Fitting a minibinder to a YchJ family protein

How can one small protein complement a surface that mixes greasy aromatic rings, charged side chains and the exposed backbone of a beta strand? The rings are best shielded from water, while polar groups that lose their water need new partners. That was the problem posed to a 91-residue minibinder by a site on a YchJ family protein from Pasteurella atlantica. Nothing was measured in a lab: structures and outcomes alike were computed.

The target sequence: MNHKPCPCQSNKSYAECCEPFHQHIATPLTAEQLMRSRYSAYTLININYIVETTLPSQQKHLDKSAMEQWAKMTKWCGLEIVAHNPTFAKNRATVEFKAYFKTEQKIAEHHELSLFIYKGNKWYFVDPNV

The starting binder: MKKKKVKKEIAPGRPVAVTVKFDKKTNEVEILKISPSKKSKKPKKYEVEAYIEDGFLYVELRVGETRSRVKIALEDLPEDIGTLTVTFLFL

Predicted structure:
Amino acid sequence: MNHKPCPCQSNKSYAECCEPFHQHIATPLTAEQLMRSRYSAYTLININYIVETTLPSQQKHLDKSAMEQWAKMTKWCGLEIVAHNPTFAKNRATVEFKAYFKTEQKIAEHHELSLFIYKGNKWYFVDPNV
Amino acid sequence: MKKKKVKKEIAPGRPVAVTVKFDKKTNEVEILKISPSKKSKKPKKYEVEAYIEDGFLYVELRVGETRSRVKIALEDLPEDIGTLTVTFLFL
Repeated sequence: MNHKPCPCQSNKSYAECCEPFHQHIATPLTAEQLMRSRYSAYTLININYIVETTLPSQQKHLDKSAMEQWAKMTKWCGLEIVAHNPTFAKNRATVEFKAYFKTEQKIAEHHELSLFIYKGNKWYFVDPNV
Repeated sequence: MKKKKVKKEIAPGRPVAVTVKFDKKTNEVEILKISPSKKSKKPKKYEVEAYIEDGFLYVELRVGETRSRVKIALEDLPEDIGTLTVTFLFL
């Protein structure tokens, strides 16, 4: 129980990897760490963490109920970081990743290239749909 | 039809669902519906593509620098002709 693997597939325990971020004991230092922590939060249905790590100007436009329902319906079972560009532009980074989820028949692949902005000494996810 | 691009405004802050019709015999796919949608005075360019390639069904959503693609093996789909809804929430 104390050695529960982190959902983000970092080969660390949850306690050593994403839990400090979810408990607000630490703040992600890179866009990749942030992305991993958000993936873990989705698997744990921690929607408050998803909202608070989204660009502050976008947070009021997020539909937490719809996000929670989606998170509950999606059975994530793997994560692979394809590329991390920490210098995409000034105070901007991208993370390209593959997230695997289970369907009734087999495992499907969600491949995403996501944008992150560094602001106020924190990394934030940029929601393209806001 | 291998690729179809659709410009559409999607309701902000909500998961995007794309419903496609596929035909394994012809390798054709058609985008039937993108949900939820909302008209805006300042529309954003959203591109949705759906296609079958090398035995896989792909549904891709692109907005600016962000892209998200779902890949599903055709052999995992139970019917030769059917519909599938893919839901996108950006991680």

Each round applied substitutions to the best binder so far, the incumbent. They were carried forward only if predicted binding improved.

Round 1 tried I72M and F90Y. Binder I72, in strand 6, grazed target A108, while loop residue F90 lay against target E112, F125 and P128 and hydrogen-bonded through its backbone to Y42. Given these substitutions, the model expected essentially unaltered binding. M72 settled against target A108 and Y90 kept the phenylalanine's partners, though binder L89 lost target M67 and binder L91 lost target W70. Gains and losses may have cancelled.

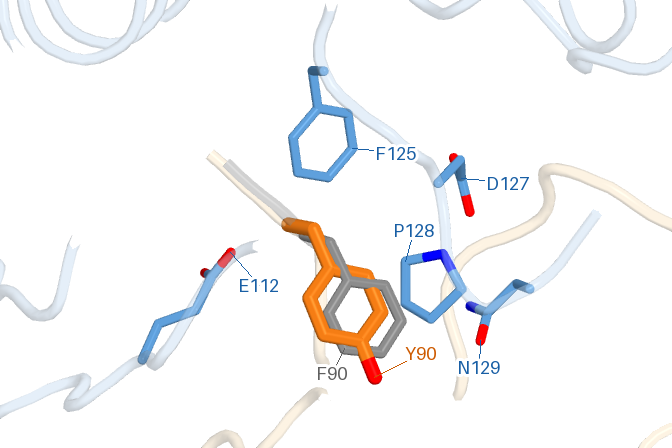
F90Y beside target E112, F125 and P128, with the old side chain gray, the new one orange and target residues blue. Dashes in these pictures mark polar contacts in a single prediction; the text goes by what most predictions agree on, which may be fewer bonds.

Round 2 combined G13H, K44M, V63W and K71R. The binder's G13 backbone bonded to target D63 and N129, while K44 held target V130, V63 touched target P128 and K71 paired with target E109. Against the incumbent, the variant was predicted to bind more weakly. It could not be placed reliably on the target. Bulk at 13 or 63 may have interfered, but there were no contacts to check.

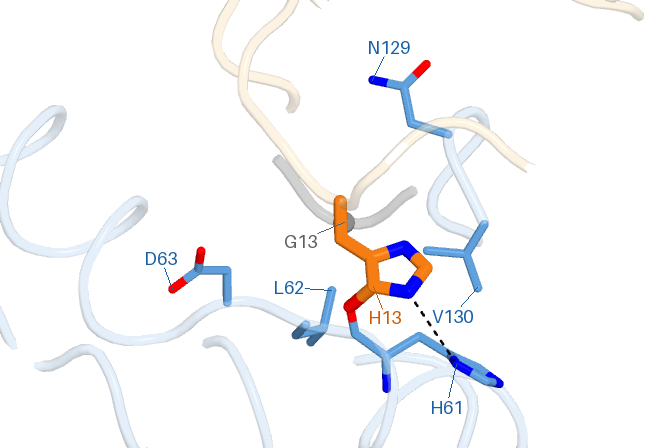
G13H with target H61, D63 and N129.

Round 3 brought I10T, A11N, P12N and L91T. The first three positions lay by target N129. L91, the binder's C-terminal residue, nestled among target Y42, W70, W76 and F97, its backbone bonded to R38 and E112. The call was that predicted binding went down. T91 kept those bonds but reached neither tryptophan, and positions 10 and 11 loosened on target N129. Either loss could have been responsible.

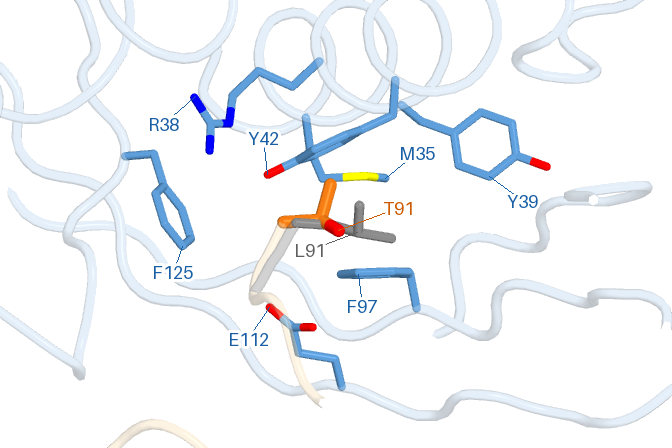
L91T with target R38, Y42, F97 and E112.

Round 4 tested G13T and K71H, at the loop glycine bonded to target D63 and N129 and the strand lysine paired with target E109. The mutant's modelled binding was diminished. H71 preserved the pairing, but T13 lost its backbone bonds, and neighboring R14 lost its salt bridge to target D63. The loop may have needed a shape that glycine adopts more easily than branched threonine.

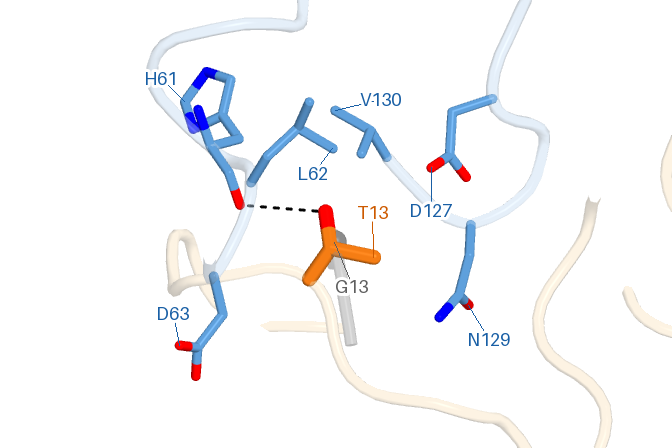
G13T with target H61, D63 and N129.

Round 5 paired E65L with S68Y. Binder E65 rested on target F88 from a loop, and S68, in strand 6, hydrogen-bonded to target H110. For this pair, the model expected diminished binding. Y68 spread over target H110, E112 and P128, while L65 left F88. Binder F90 also lost target E112, so the tyrosine may have competed for space already in use.

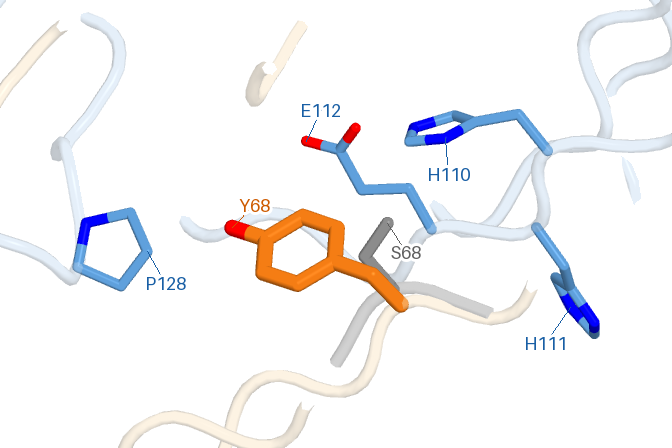
S68Y with target H110, E112 and P128.

Round 6 made R14K, V16I, K44R and R69Q. Binder R14 formed a salt bridge with target D63, V16 skimmed target N129, K44 held target V130, and R69 paired with target H111. Variant and incumbent were predicted to bind about equally. The salt bridge vanished, but the hydrogen bonds from 14, 44 and 69 survived, suggesting that this charge pair was dispensable.

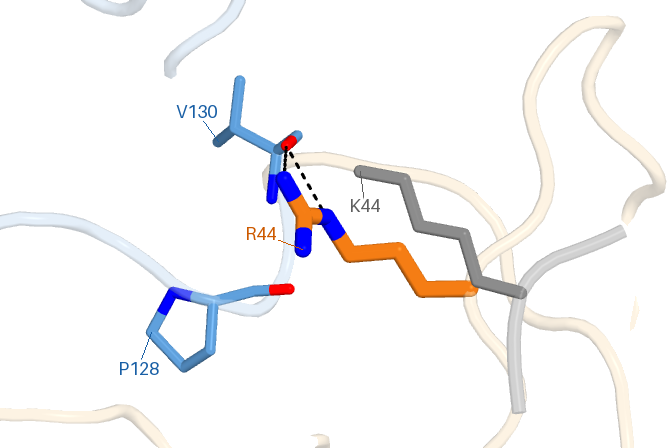
K44R with target P128 and V130.

Round 7 introduced P15L, P36A, V70I and L89N. In the binder's loops, P15 touched target W70, L89 touched target Y42, M67 and W70, and P36 had no lasting partner. Strand residue V70 only brushed target F101, E109 and H110. Here the prediction was that binding went up, making this the incumbent.

I70, larger by one carbon, now rested against target F101 and H110. L15 and N89 both met target W70, and binder R14 gained target Y42 and M67. Better filling beside the strand was a plausible cause, although no substitution was tested alone.

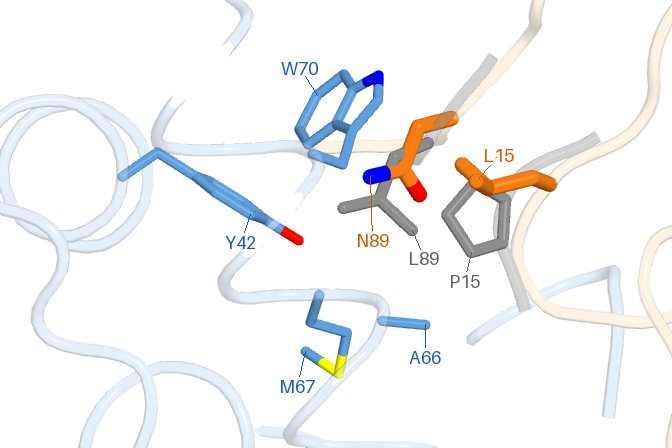
L89N and P15L with target Y42, A66, M67 and W70.

Round 8 tried K38P and R69Q. Binder loop residue K38 grazed target D63, and R69 paired with target H111. The mutant's computed binding was roughly preserved, so the incumbent stayed. P38 had no regular partner, and binder L15 slipped off target W70. Q69 kept the pairing, presumably because bonds between backbones do not require a particular side chain.

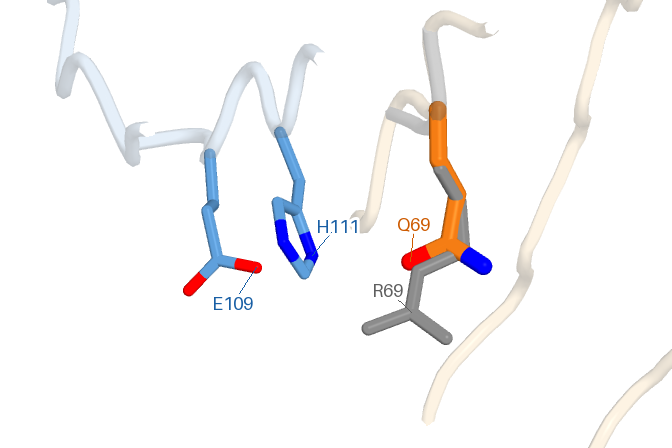
R69Q with target E109 and H111.

Round 9 combined L15M and F90Y. Binder L15 leaned on target W70, and F90 on target E112, F125, P128 and N129. Given both, the model expected poorer binding. M15 left the tryptophan and binder P12 lost target N129, while Y90 kept its partners and added a backbone bond to target Y42. Tyrosine had been tolerated in round 1, casting suspicion on methionine, but similar losses had been harmless in round 8, so the contacts did not settle it.

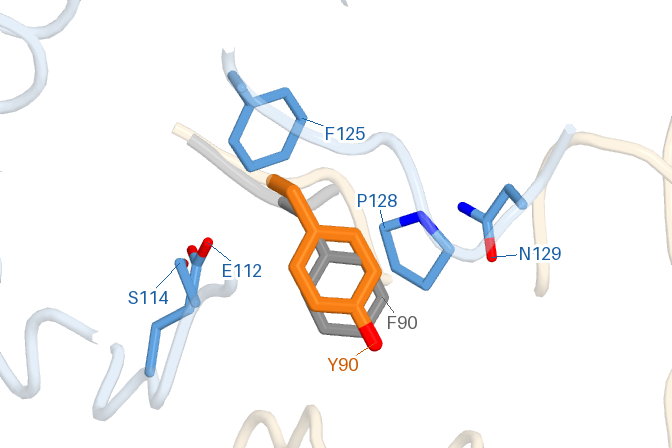
F90Y with target E112, S114, F125 and P128.

Round 10 tested T66V and F90V. Binder T66, in strand 6, touched target S114 and P128, and F90 sat against target E112, F125, P128 and N129. Next to the incumbent, this was predicted to be the weaker binder. V66 lost target S114, V90 lost target N129, and binder S68 stopped bonding to target H110. Removing a hydroxyl and a broad ring probably loosened the fit.

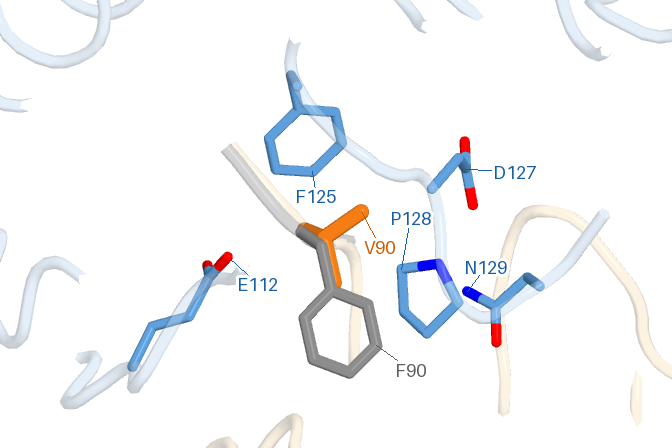
F90V with target E112, F125, P128 and N129.

Round 11 made P12M and L91E. Binder P12 lay against target N129, and L91 occupied the target's aromatic pocket. The computed call was that binding fell sharply. No dependable bound arrangement emerged. Burying a carboxylate among aromatic rings and near target E112 would likely be costly, though losing the proline may also have mattered.

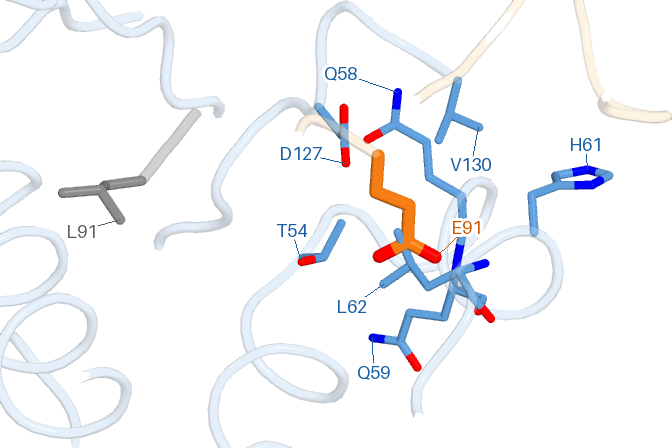
L91E, overlaid on the earlier design's pose, with target T54, Q58, H61 and D127.

Round 12 brought R14S and A73P. Binder R14 contacted target Y42, M67 and N129 and formed a salt bridge with D127, but sat near the target's similarly positive R38. A73, in strand 6, had no consistent partner. The mutant's predicted binding was enhanced, and it became the incumbent.

S14 hydrogen-bonded to the backbone of target D63, and P73 met target K106 and I107. Binder E75 gained a salt bridge to target K106, while binder D76 and N89 bonded to target T103 and Y42, respectively. Relief of charge repulsion, a stiffer strand end, or both could explain the gain.

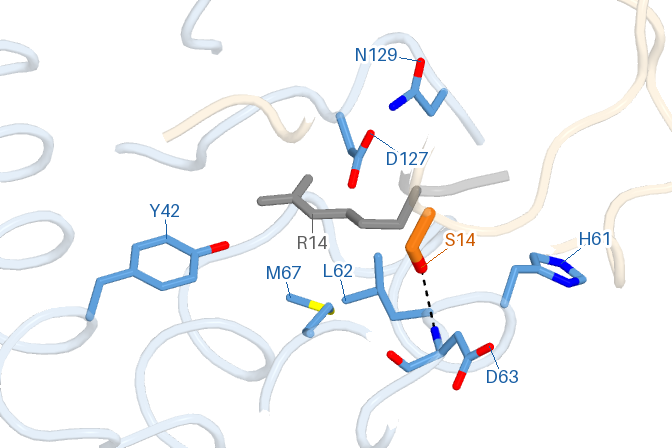
R14S with target Y42, D63, M67 and D127.

Round 13 tried V63A and P73F. Binder V63, in strand 5, touched target P128, and P73 lay on target K106 and I107. With these, the model expected greatly diminished binding. A63 scarcely reached its partner, F73 found none, and binder I70 lost target F101 and H110. The proline may have helped seat the strand, although trimming the valine could have contributed.

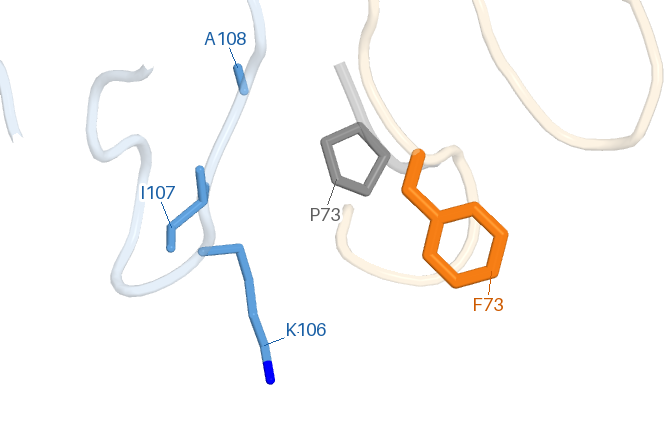
P73F with target K106, I107 and A108.

Round 14 paired K5T with I72L. Binder K5, in strand 1, made no sustained contact, and I72 skimmed target A108. The variant was predicted to bind more tightly than the incumbent and replaced it. T5 remained unengaged and L72 only brushed target T103 and A108, but binder P73 gained contact with A108. The strand perhaps settled better, though these small shifts explained little.

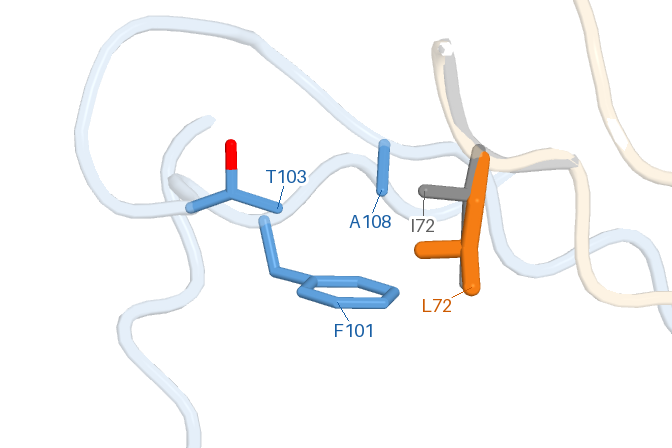
I72L with target F101, T103 and A108.

Round 15 tested E65D and L91Y. Binder E65 touched target F88, and L91 filled the aromatic pocket with its backbone bonded to target R38 and E112. The call was for a steep drop in predicted binding. D65 kept its partner. Y91 added target Y39 and H110 and a hydrogen bond to W76, yet lost the bond to R38. The large ring probably pushed the binder's terminus out of position.

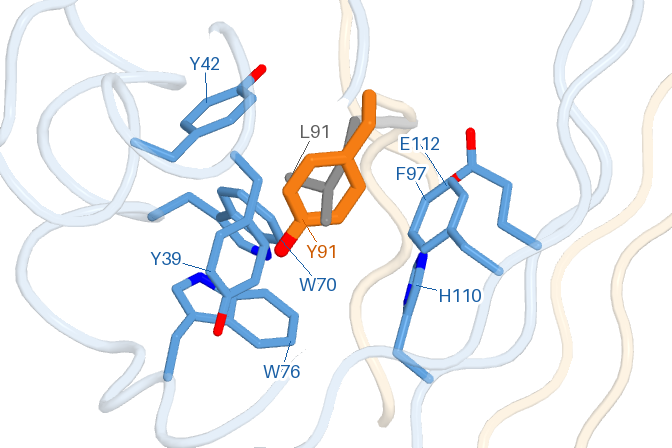
L91Y with target Y39, Y42, W70, W76 and F97.

Round 16 made A11N and P12A in a binder loop, where A11 had no stable partner and P12 touched target N129. The mutant's modelled binding was about preserved, and neither substitution was kept. N11 found no partner and A12 only grazed target N129, suggesting that the proline's contact contributed little.

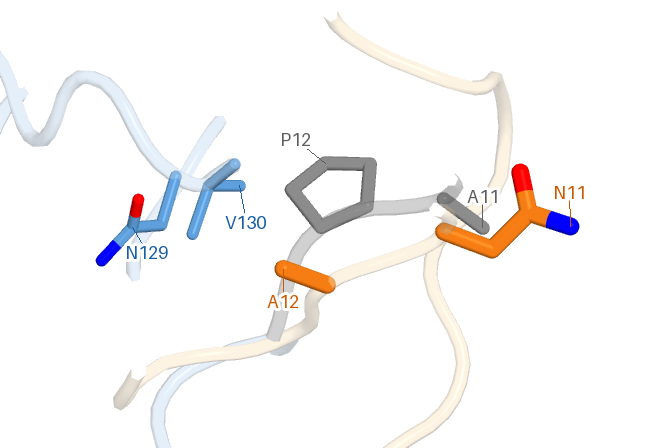
P12A and A11N with target N129 and V130.

Round 17 combined R69Q and F90H. Binder R69 paired with target H111 and by now formed a salt bridge with E109, while F90 covered target E112, F125, P128 and N129. Given this pair, the model expected reduced binding. Q69 lost the salt bridge, and H90 gained hydrogen bonds to target Y42 and E112 but left N129. The more polar ring may have suited this patch less, though R69Q, tolerated earlier, now had a charge pair to lose.

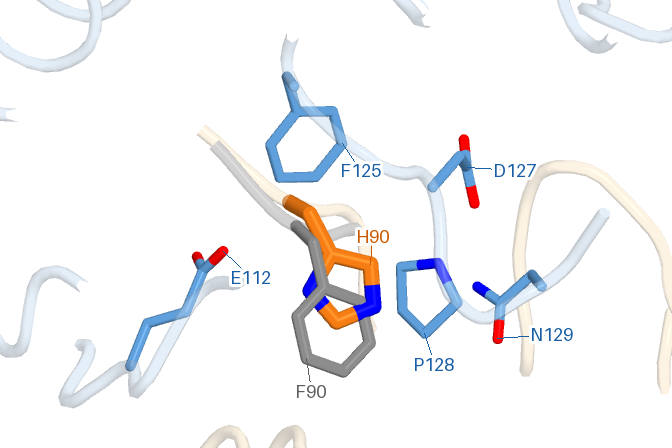
F90H with target E112, F125, P128 and N129.

The best design overall came from round 14 and was predicted to bind far better than the start, with a confidently modelled interface. It carried K5T, R14S, P15L, P36A, V70I, I72L, A73P and L89N.

The final binder: MKKKTVKKEIAPGSLVAVTVKFDKKTNEVEILKISASKKSKKPKKYEVEAYIEDGFLYVELRVGETRSRIKLPLEDLPEDIGTLTVTFNFL

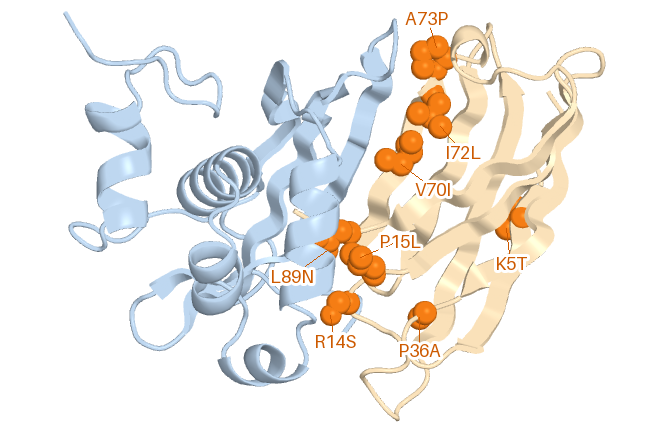
The final complex, with the target pale blue, the binder pale orange and side chains that differ from the start as orange spheres.

For this target, the predictions favored a terminal leucine at binder position 91, tucked among target Y42, W70, W76 and F97 with its backbone bonded to R38 and E112. Beside it, they favored phenylalanine at 90 against target F125 and P128, with tyrosine tolerated in one setting. They also favored a strand pairing binder 67, 69 and 71 with target L113, H111 and E109. In the best design, isoleucine at 70, leucine at 72 and proline at 73 supported that strand, and R69 and E75 met opposite charges on the target. Glycine at 13 and a small polar residue at 14 fitted the loop against target N129 and D63, while binder L15 and N89 both touched target W70.

Because substitutions came in groups, the cautions remain inferences. The predictions disfavored variants with a small polar, charged or oversized residue at binder 91, valine or histidine at 90, a replacement for glycine at 13, or an aromatic ring at 68 or 73. A side chain that fitted while leaving the backbone bonds intact tended to serve better than one that simply touched more of the target.